# Substitutions in a minibinder against 8-oxo-dGTP diphosphatase

The target is 8-oxo-dGTP diphosphatase from Actinomycetes.

Target sequence: MMLTVAAAVVLREGRLLVVSKQAAPDVFYLPGGKLEPGETHEQAMRREVHEELGVVVREAEHFLDVEAPAAIERVPMSLTVFLAEIDGEPARQAELAALDWVADATRPGLGPAIRDHVIPALVDAGLLAGSS

Starting binder sequence: SERRRELLAQIEALADDPDADVDDFKARFAAEGSDEDAKNLIIIILALKRVYERRRRAGEDPAEDQRKIELLRRLQSALLSIVQERRQRREAE

Predicted starting complex, target first:
Amino acid sequence: MMLTVAAAVVLREGRLLVVSKQAAPDVFYLPGGKLEPGETHEQAMRREVHEELGVVVREAEHFLDVEAPAAIERVPMSLTVFLAEIDGEPARQAELAALDWVADATRPGLGPAIRDHVIPALVDAGLLAGSS
Amino acid sequence: SERRRELLAQIEALADDPDADVDDFKARFAAEGSDEDAKNLIIIILALKRVYERRRRAGEDPAEDQRKIELLRRLQSALLSIVQERRQRREAE
């Protein structure tokens, strides 16, 4: 089984927004979720950001496609990642337990896609400074 | 800066060229381009994709705008892979 997920990179002041769910509060991943029937990847990402964080994505663009184990389900995942600009301050909604802003991949609990693929790609692109 | 304007002009020329060869660009950049230039190009490409996405939604020439968006995605992927490979090589030493 392969999960198809779309997610958002939200960057502020050199840090990446990550979230956790109440069901697994110590596991952190990008805001986002599974596609619903009939959705494009961007539509799914925009819907999930609004549901989870209570903000609207003002602009988005595709950044990276990742194949990695899902952070919670531990099954193969196809992850489509968008750079997203949001209006307002993200706040926990729905089933989220926490929000955090991370500068690098050393935070405990980061899912494999973020730790091994997304953060390194953001650093390689000059969008995060990372751990020097 | 003047270097950033030069890089923008190069990317715009590639986007306007229906025969642009991403593999050739990748090979030449891997041999001669700096990581600093790659990072600047990626930022430029991200900004241009936003412009073409907005134009595509406006509907004047959506097929041409889509072609440019897809070319820019391929250029971005090429640049990221170059920087990633260089970083991985340094870390293996």

Every structure and effect on binding described here is a computer prediction, not a measurement.

## Q84A

Gln84, on the binder's helix 4, only grazes the target's Asp124. What happens when it is shortened to alanine?

The substitution is predicted to be harmless, with no clear gain, so the starting binder remains the parent sequence. Ala84 still grazes Asp124, while binder Leu80 loses its packing against target Asp124 and Ala125. The glutamine seems to contribute little.

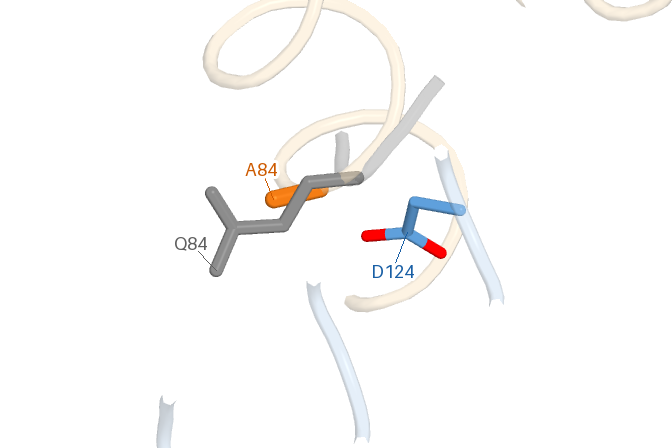
Q84A beside target Asp124, with the old side chain in gray, the new one in orange and the target in blue. These views use one predicted model apiece and draw its polar contacts as dashes; some don't hold up in repeat predictions, and the text doesn't count them.

## R73Q

Binder Arg73, also on helix 4, makes marginal contact with target His62. How does an uncharged glutamine compare?

This candidate ranks higher and becomes the parent sequence. Gln73 is just as marginal against His62, but binder Leu80 now packs against target Phe63, and binder Glu53 comes near the similarly negative target Glu61. The benefit may be indirect, with added hydrophobic packing outweighing some repulsion.

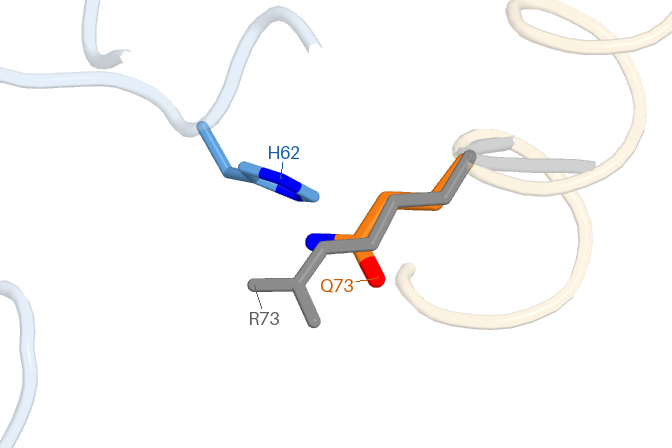
R73Q next to target His62.

## L46V/L80V

Binder Leu46, on helix 3, rests against target Leu83, while binder Leu80, on helix 4, meets target Phe63, Asp124 and Ala125. What if both become valine?

Together they are predicted to be very harmful, and neither is kept. The complex can no longer be modelled reliably. Valine is shorter and less suited to helices, so it may underfill these sites, though this candidate cannot divide the blame.

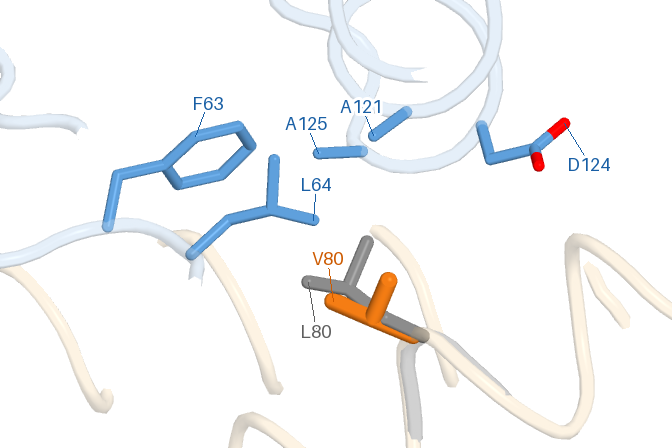
L80V overlaid on the parent's pose, with target Phe63, Leu64, Ala121, Asp124 and Ala125.

## E53I/R87K

On the binder, Glu53 of helix 3 lies near target Glu61, and Arg87 of helix 4 forms a salt bridge with target Asp124. How do isoleucine and lysine, respectively, fare there?

The candidate ranks far lower and is dropped. Ile53 packs against Glu61 and Lys87 keeps the bridge, but binder Lys39 loses contact with target Ala125 and Gly126. These changes hardly explain so large a fall, and neither substitution can be singled out.

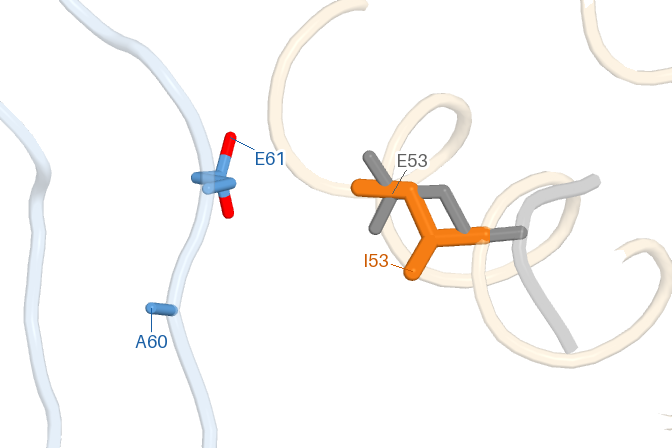
E53I with target Ala60 and Glu61.

## V83Y

The binder's Val83, on helix 4, sits against target Asp124. What does tyrosine do in its place?

It is predicted to be very harmful, so valine stays. No dependable binding arrangement emerges, possibly because a large, rigid ring cannot fit where the helix approaches the target.

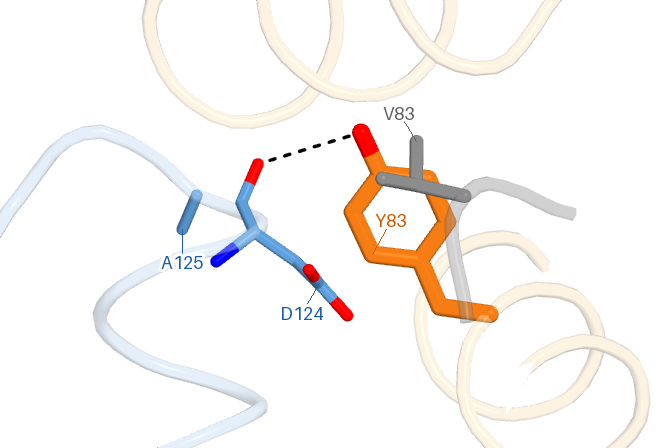
V83Y near target Asp124 and Ala125.

## E53R

Binder Glu53 still faces a like charge in target Glu61. What comes of reversing its charge with arginine?

The ranking hardly moves, and the parent sequence is retained. Arg53 forms salt bridges with target Glu42 and Glu61, but also approaches target Arg46, while binder Arg54 nears target Arg58. The new repulsions may cancel the new attractions.

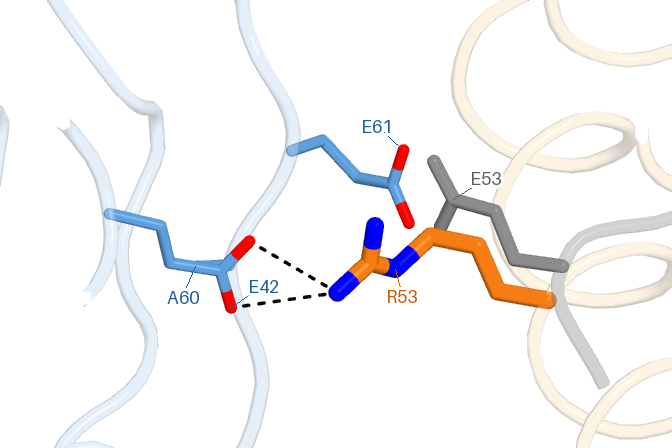
E53R among target Glu42, Ala60 and Glu61.

## I43Q

Ile43, on the binder's helix 3, brushes target Ala125. How does the design respond to a polar glutamine here?

The substitution is predicted to be helpful and joins the parent sequence. Gln43 hydrogen-bonds to the backbone of target Ala125 and Gly126 and packs against target Leu127. Where this target helix gives way to a loop, exposed backbone groups probably suit an amide better than a hydrocarbon.

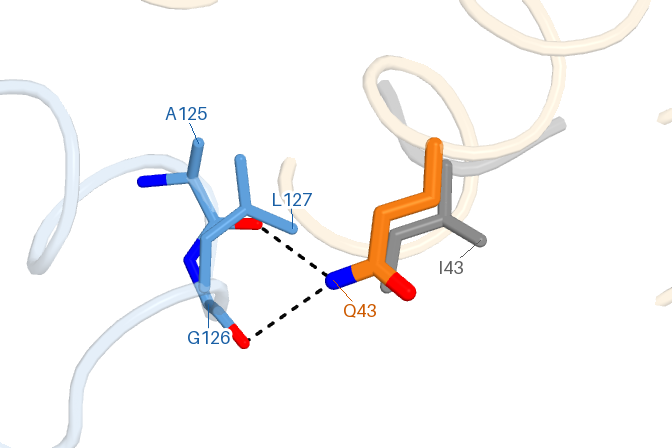
I43Q with target Ala125, Gly126 and Leu127.

## L80V

Binder Leu80 lies against target Phe63, Asp124 and Ala125. What is the effect of valine when it is the only substitution?

The candidate ranks far lower and is set aside. The binder has no reliable placement on the target, so this change is damaging even with binder Leu46 intact. Leucine's reach toward Phe63, its preference for helices, or both may be needed.

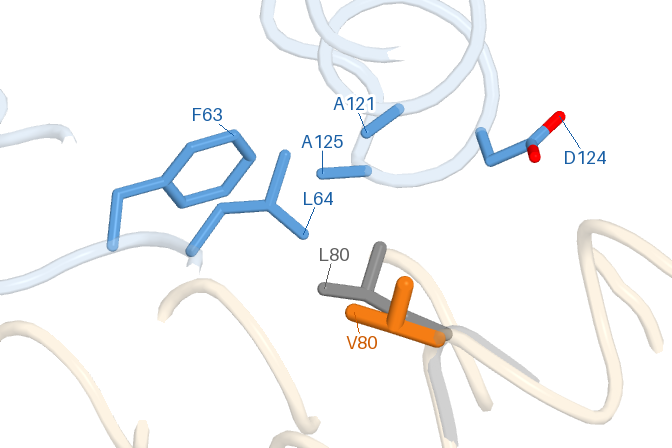
L80V superimposed on the parent's pose, beside target Phe63, Leu64, Ala121, Asp124 and Ala125.

## I42F

Binder Ile42, on helix 3, packs against target Ala125. How does the larger phenylalanine perform?

It is predicted to be very harmful and is not kept. Phe42 touches target Asp124 as well as Ala125, and binder Leu80 exchanges Ala125 for target Leu64. Binder Gln43 loses its hydrogen bond to Ala125, and binder Arg54 its salt bridge to target Glu59. The ring seems to nudge the wider interface out of register.

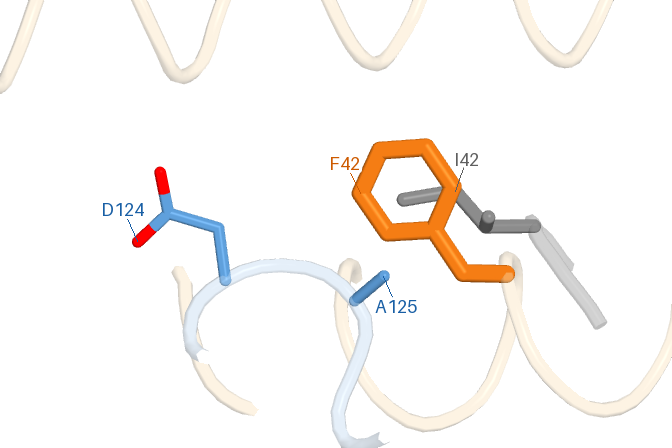
I42F against target Asp124 and Ala125.

## L46Y

Binder Leu46 contacts Glu61 and Leu83 on the target's strands. What follows when it becomes tyrosine?

This candidate ranks far below the parent sequence, which stands. The prediction yields no trustworthy complex. Tyrosine adds both bulk and a polar hydroxyl to a site that appears closely matched to leucine.

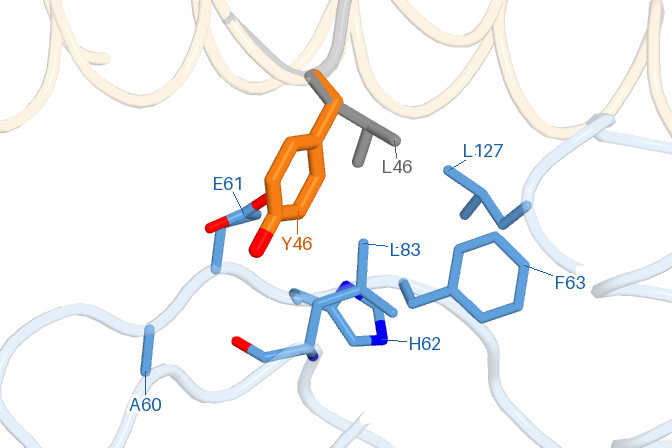
L46Y overlaid on the parent's pose, with target residues including Glu61, Phe63, Leu83 and Leu127.

## Q76K

From helix 4, binder Gln76 hydrogen-bonds to the backbone of target Phe63. What changes with lysine?

The substitution is predicted to be harmful, and glutamine stays. Lys76 keeps that bond, but binder Lys49 loses its own to the backbone of target His62, and the bridge from binder Arg54 to target Glu59 disappears. A longer, charged side chain may unsettle other polar contacts along this strand.

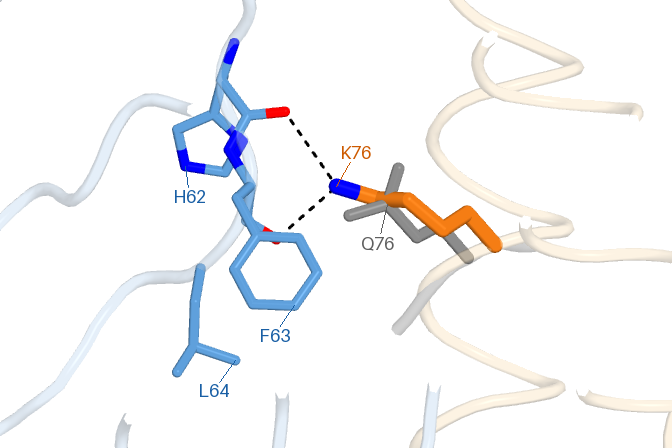
Q76K alongside target His62, Phe63 and Leu64.

## Q84A with Gln43 and Gln73

Binder Gln84 still only skims target Asp124. How does alanine fare now that the parent sequence carries I43Q/R73Q?

This time it ranks higher and is carried forward. Ala84 remains at the fringe of Asp124, while binder Lys39 stops packing against that residue and binder Leu80 against target Ala125. The contacts do not explain the gain, but the result suggests that a substitution's effect depends on the surrounding sequence.

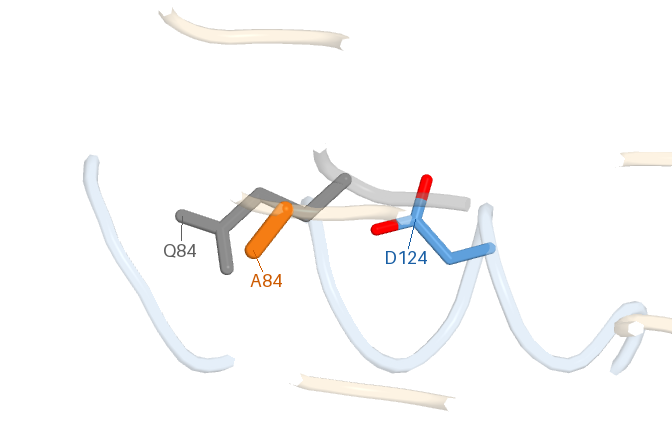
Q84A next to target Asp124.

## L46W

Binder Leu46 now nestles against target Leu83 and Leu127. What does tryptophan make of this hydrophobic patch?

It is predicted to be very harmful, so leucine is retained. No convincing bound structure is found. As with tyrosine, the likeliest cause is a ring too large for the available space.

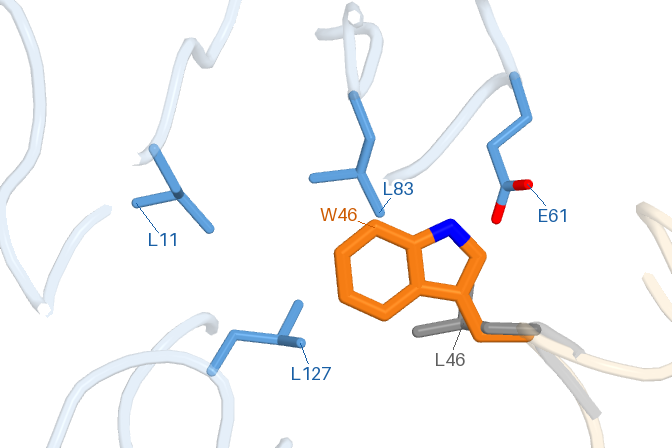
L46W placed on the parent's pose, with target Leu11, Glu61, Leu83 and Leu127.

## E53K/V83L

Binder Glu53 lightly touches target Ala60 and Glu61, and binder Val83 packs against target Asp124. What if they become lysine and leucine, respectively?

The pair ranks higher, and both enter the parent sequence. Lys53 forms a salt bridge with Glu61, binder Leu83 keeps the Asp124 contact, and binder Gln76 gains a hydrogen bond to the backbone of target His62. Charge pairing without the repulsions seen for Arg53 may help, although neither substitution is tested alone.

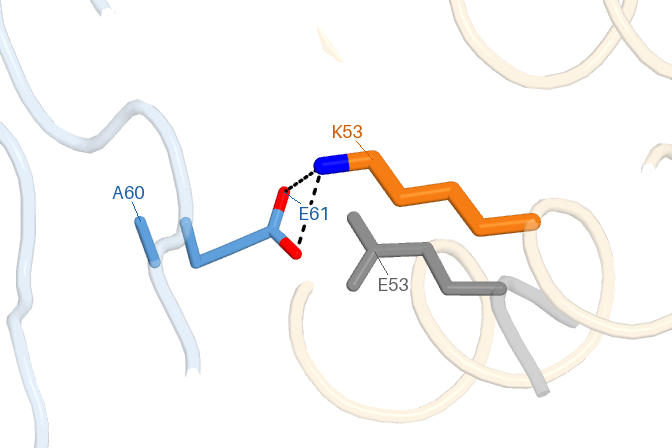
E53K beside target Ala60 and Glu61.

## L83A

The binder's Leu83 leans on target Asp124. What is the result of trimming it to alanine?

The substitution is predicted to be harmless but offers no advantage, so leucine stays. Ala83 still packs against Asp124, suggesting that a small side chain suffices. This hints, without proof, that binder Lys53 matters more in the preceding pair.

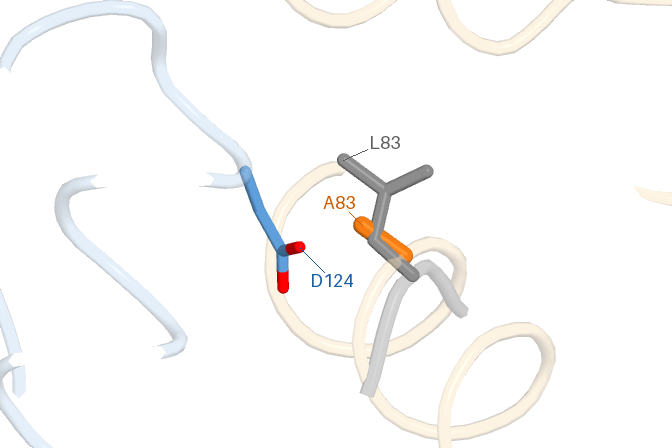
L83A against target Asp124.

## K49L/Q73R

Binder Lys49, on helix 3, packs and forms a salt bridge with target Glu61, and hydrogen-bonds to the backbone of target His62. Binder Gln73 rests against His62. How do leucine at 49 and arginine at 73 compare?

The candidate ranks about level with the parent sequence and is not adopted. Leu49 keeps only the packing, while Arg73 takes up a bridge to Glu61. Binder Lys53 gains a bridge to target Glu59 and a bond to the backbone of target Ala60, but binder Gln76 loses its bonds to target His62 and Phe63. Gains and losses plausibly balance.

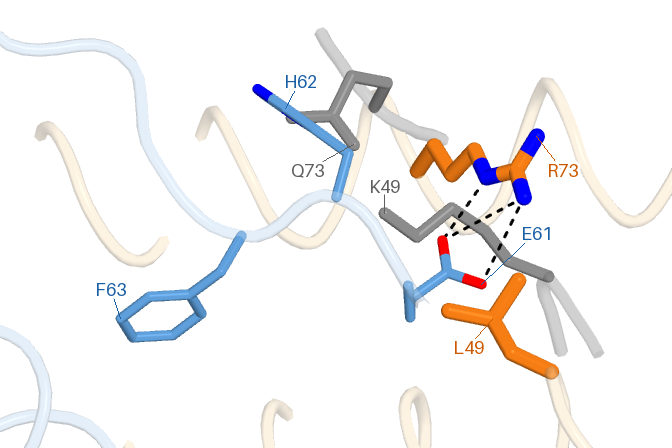
K49L/Q73R with target Glu61, His62 and Phe63.

## K49Y

Binder Lys49 engages target Glu61 and the backbone of target His62. What happens with tyrosine at this position?

The candidate ranks far lower, and lysine remains. Tyr49 packs against Glu61 but makes neither polar interaction, and binder Gln73 loses its packing with His62. Binder Lys53 gains a backbone bond to target Ala60 and packing against Glu61, apparently too little to compensate. Unlike the leucine candidate, this one has a bulky ring and no Arg73 bridge, and either difference could matter.

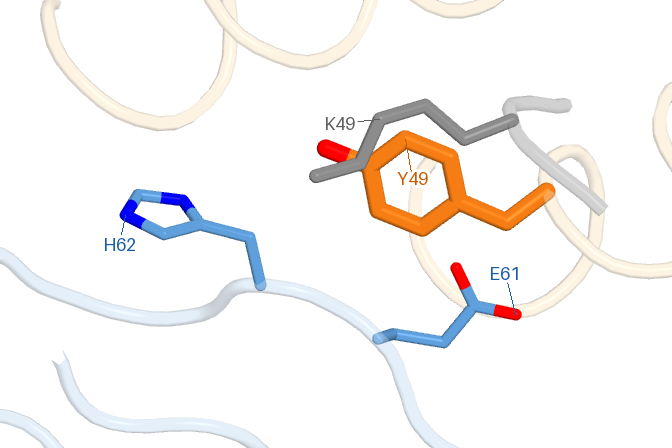
K49Y near target Glu61 and His62.

## I43Q/E53K/R73Q/V83L/Q84A

The best candidate overall carries these substitutions. It ranks far higher than the starting binder, and its interface is predicted with confidence.

Final binder sequence: SERRRELLAQIEALADDPDADVDDFKARFAAEGSDEDAKNLIQIILALKRVYKRRRRAGEDPAEDQRKIELLQRLQSALLSILAERRQRREAE

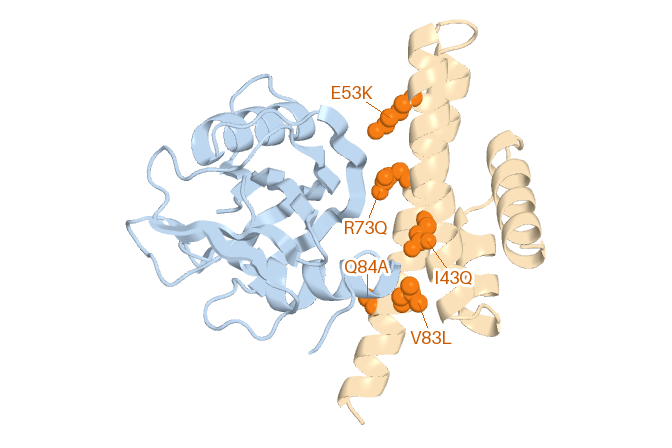
The whole final complex, with the target in pale blue, the binder in pale orange and side chains that differ from the start as orange spheres.

## What the target wants from a binder

The predictions favor closely fitted aliphatic side chains on binder helices 3 and 4: Leu46 against target Leu83, Leu80 against target Phe63, and Ile42 against target Ala125.

Around these, they favor polar side chains that reach the target's backbone, with binder Gln43 bonding to Ala125, Lys49 to His62, and Gln76 to His62 and Phe63. Positive binder residues meet the target's acidic ones: Lys49 and Lys53 pair with Glu61, Arg50 with Glu85, and Arg87 with Asp124. Elsewhere on the binder, glutamine suits position 73, alanine suits 84 in the final context, and either leucine or alanine serves at 83.

The predictions argue against the aromatic side chains tried at binder positions 42, 46, 49 and 83, as well as valine at 80, lysine at 76 and the E53I/R87K combination. An added salt bridge appears to offer little when it also brings like charges together.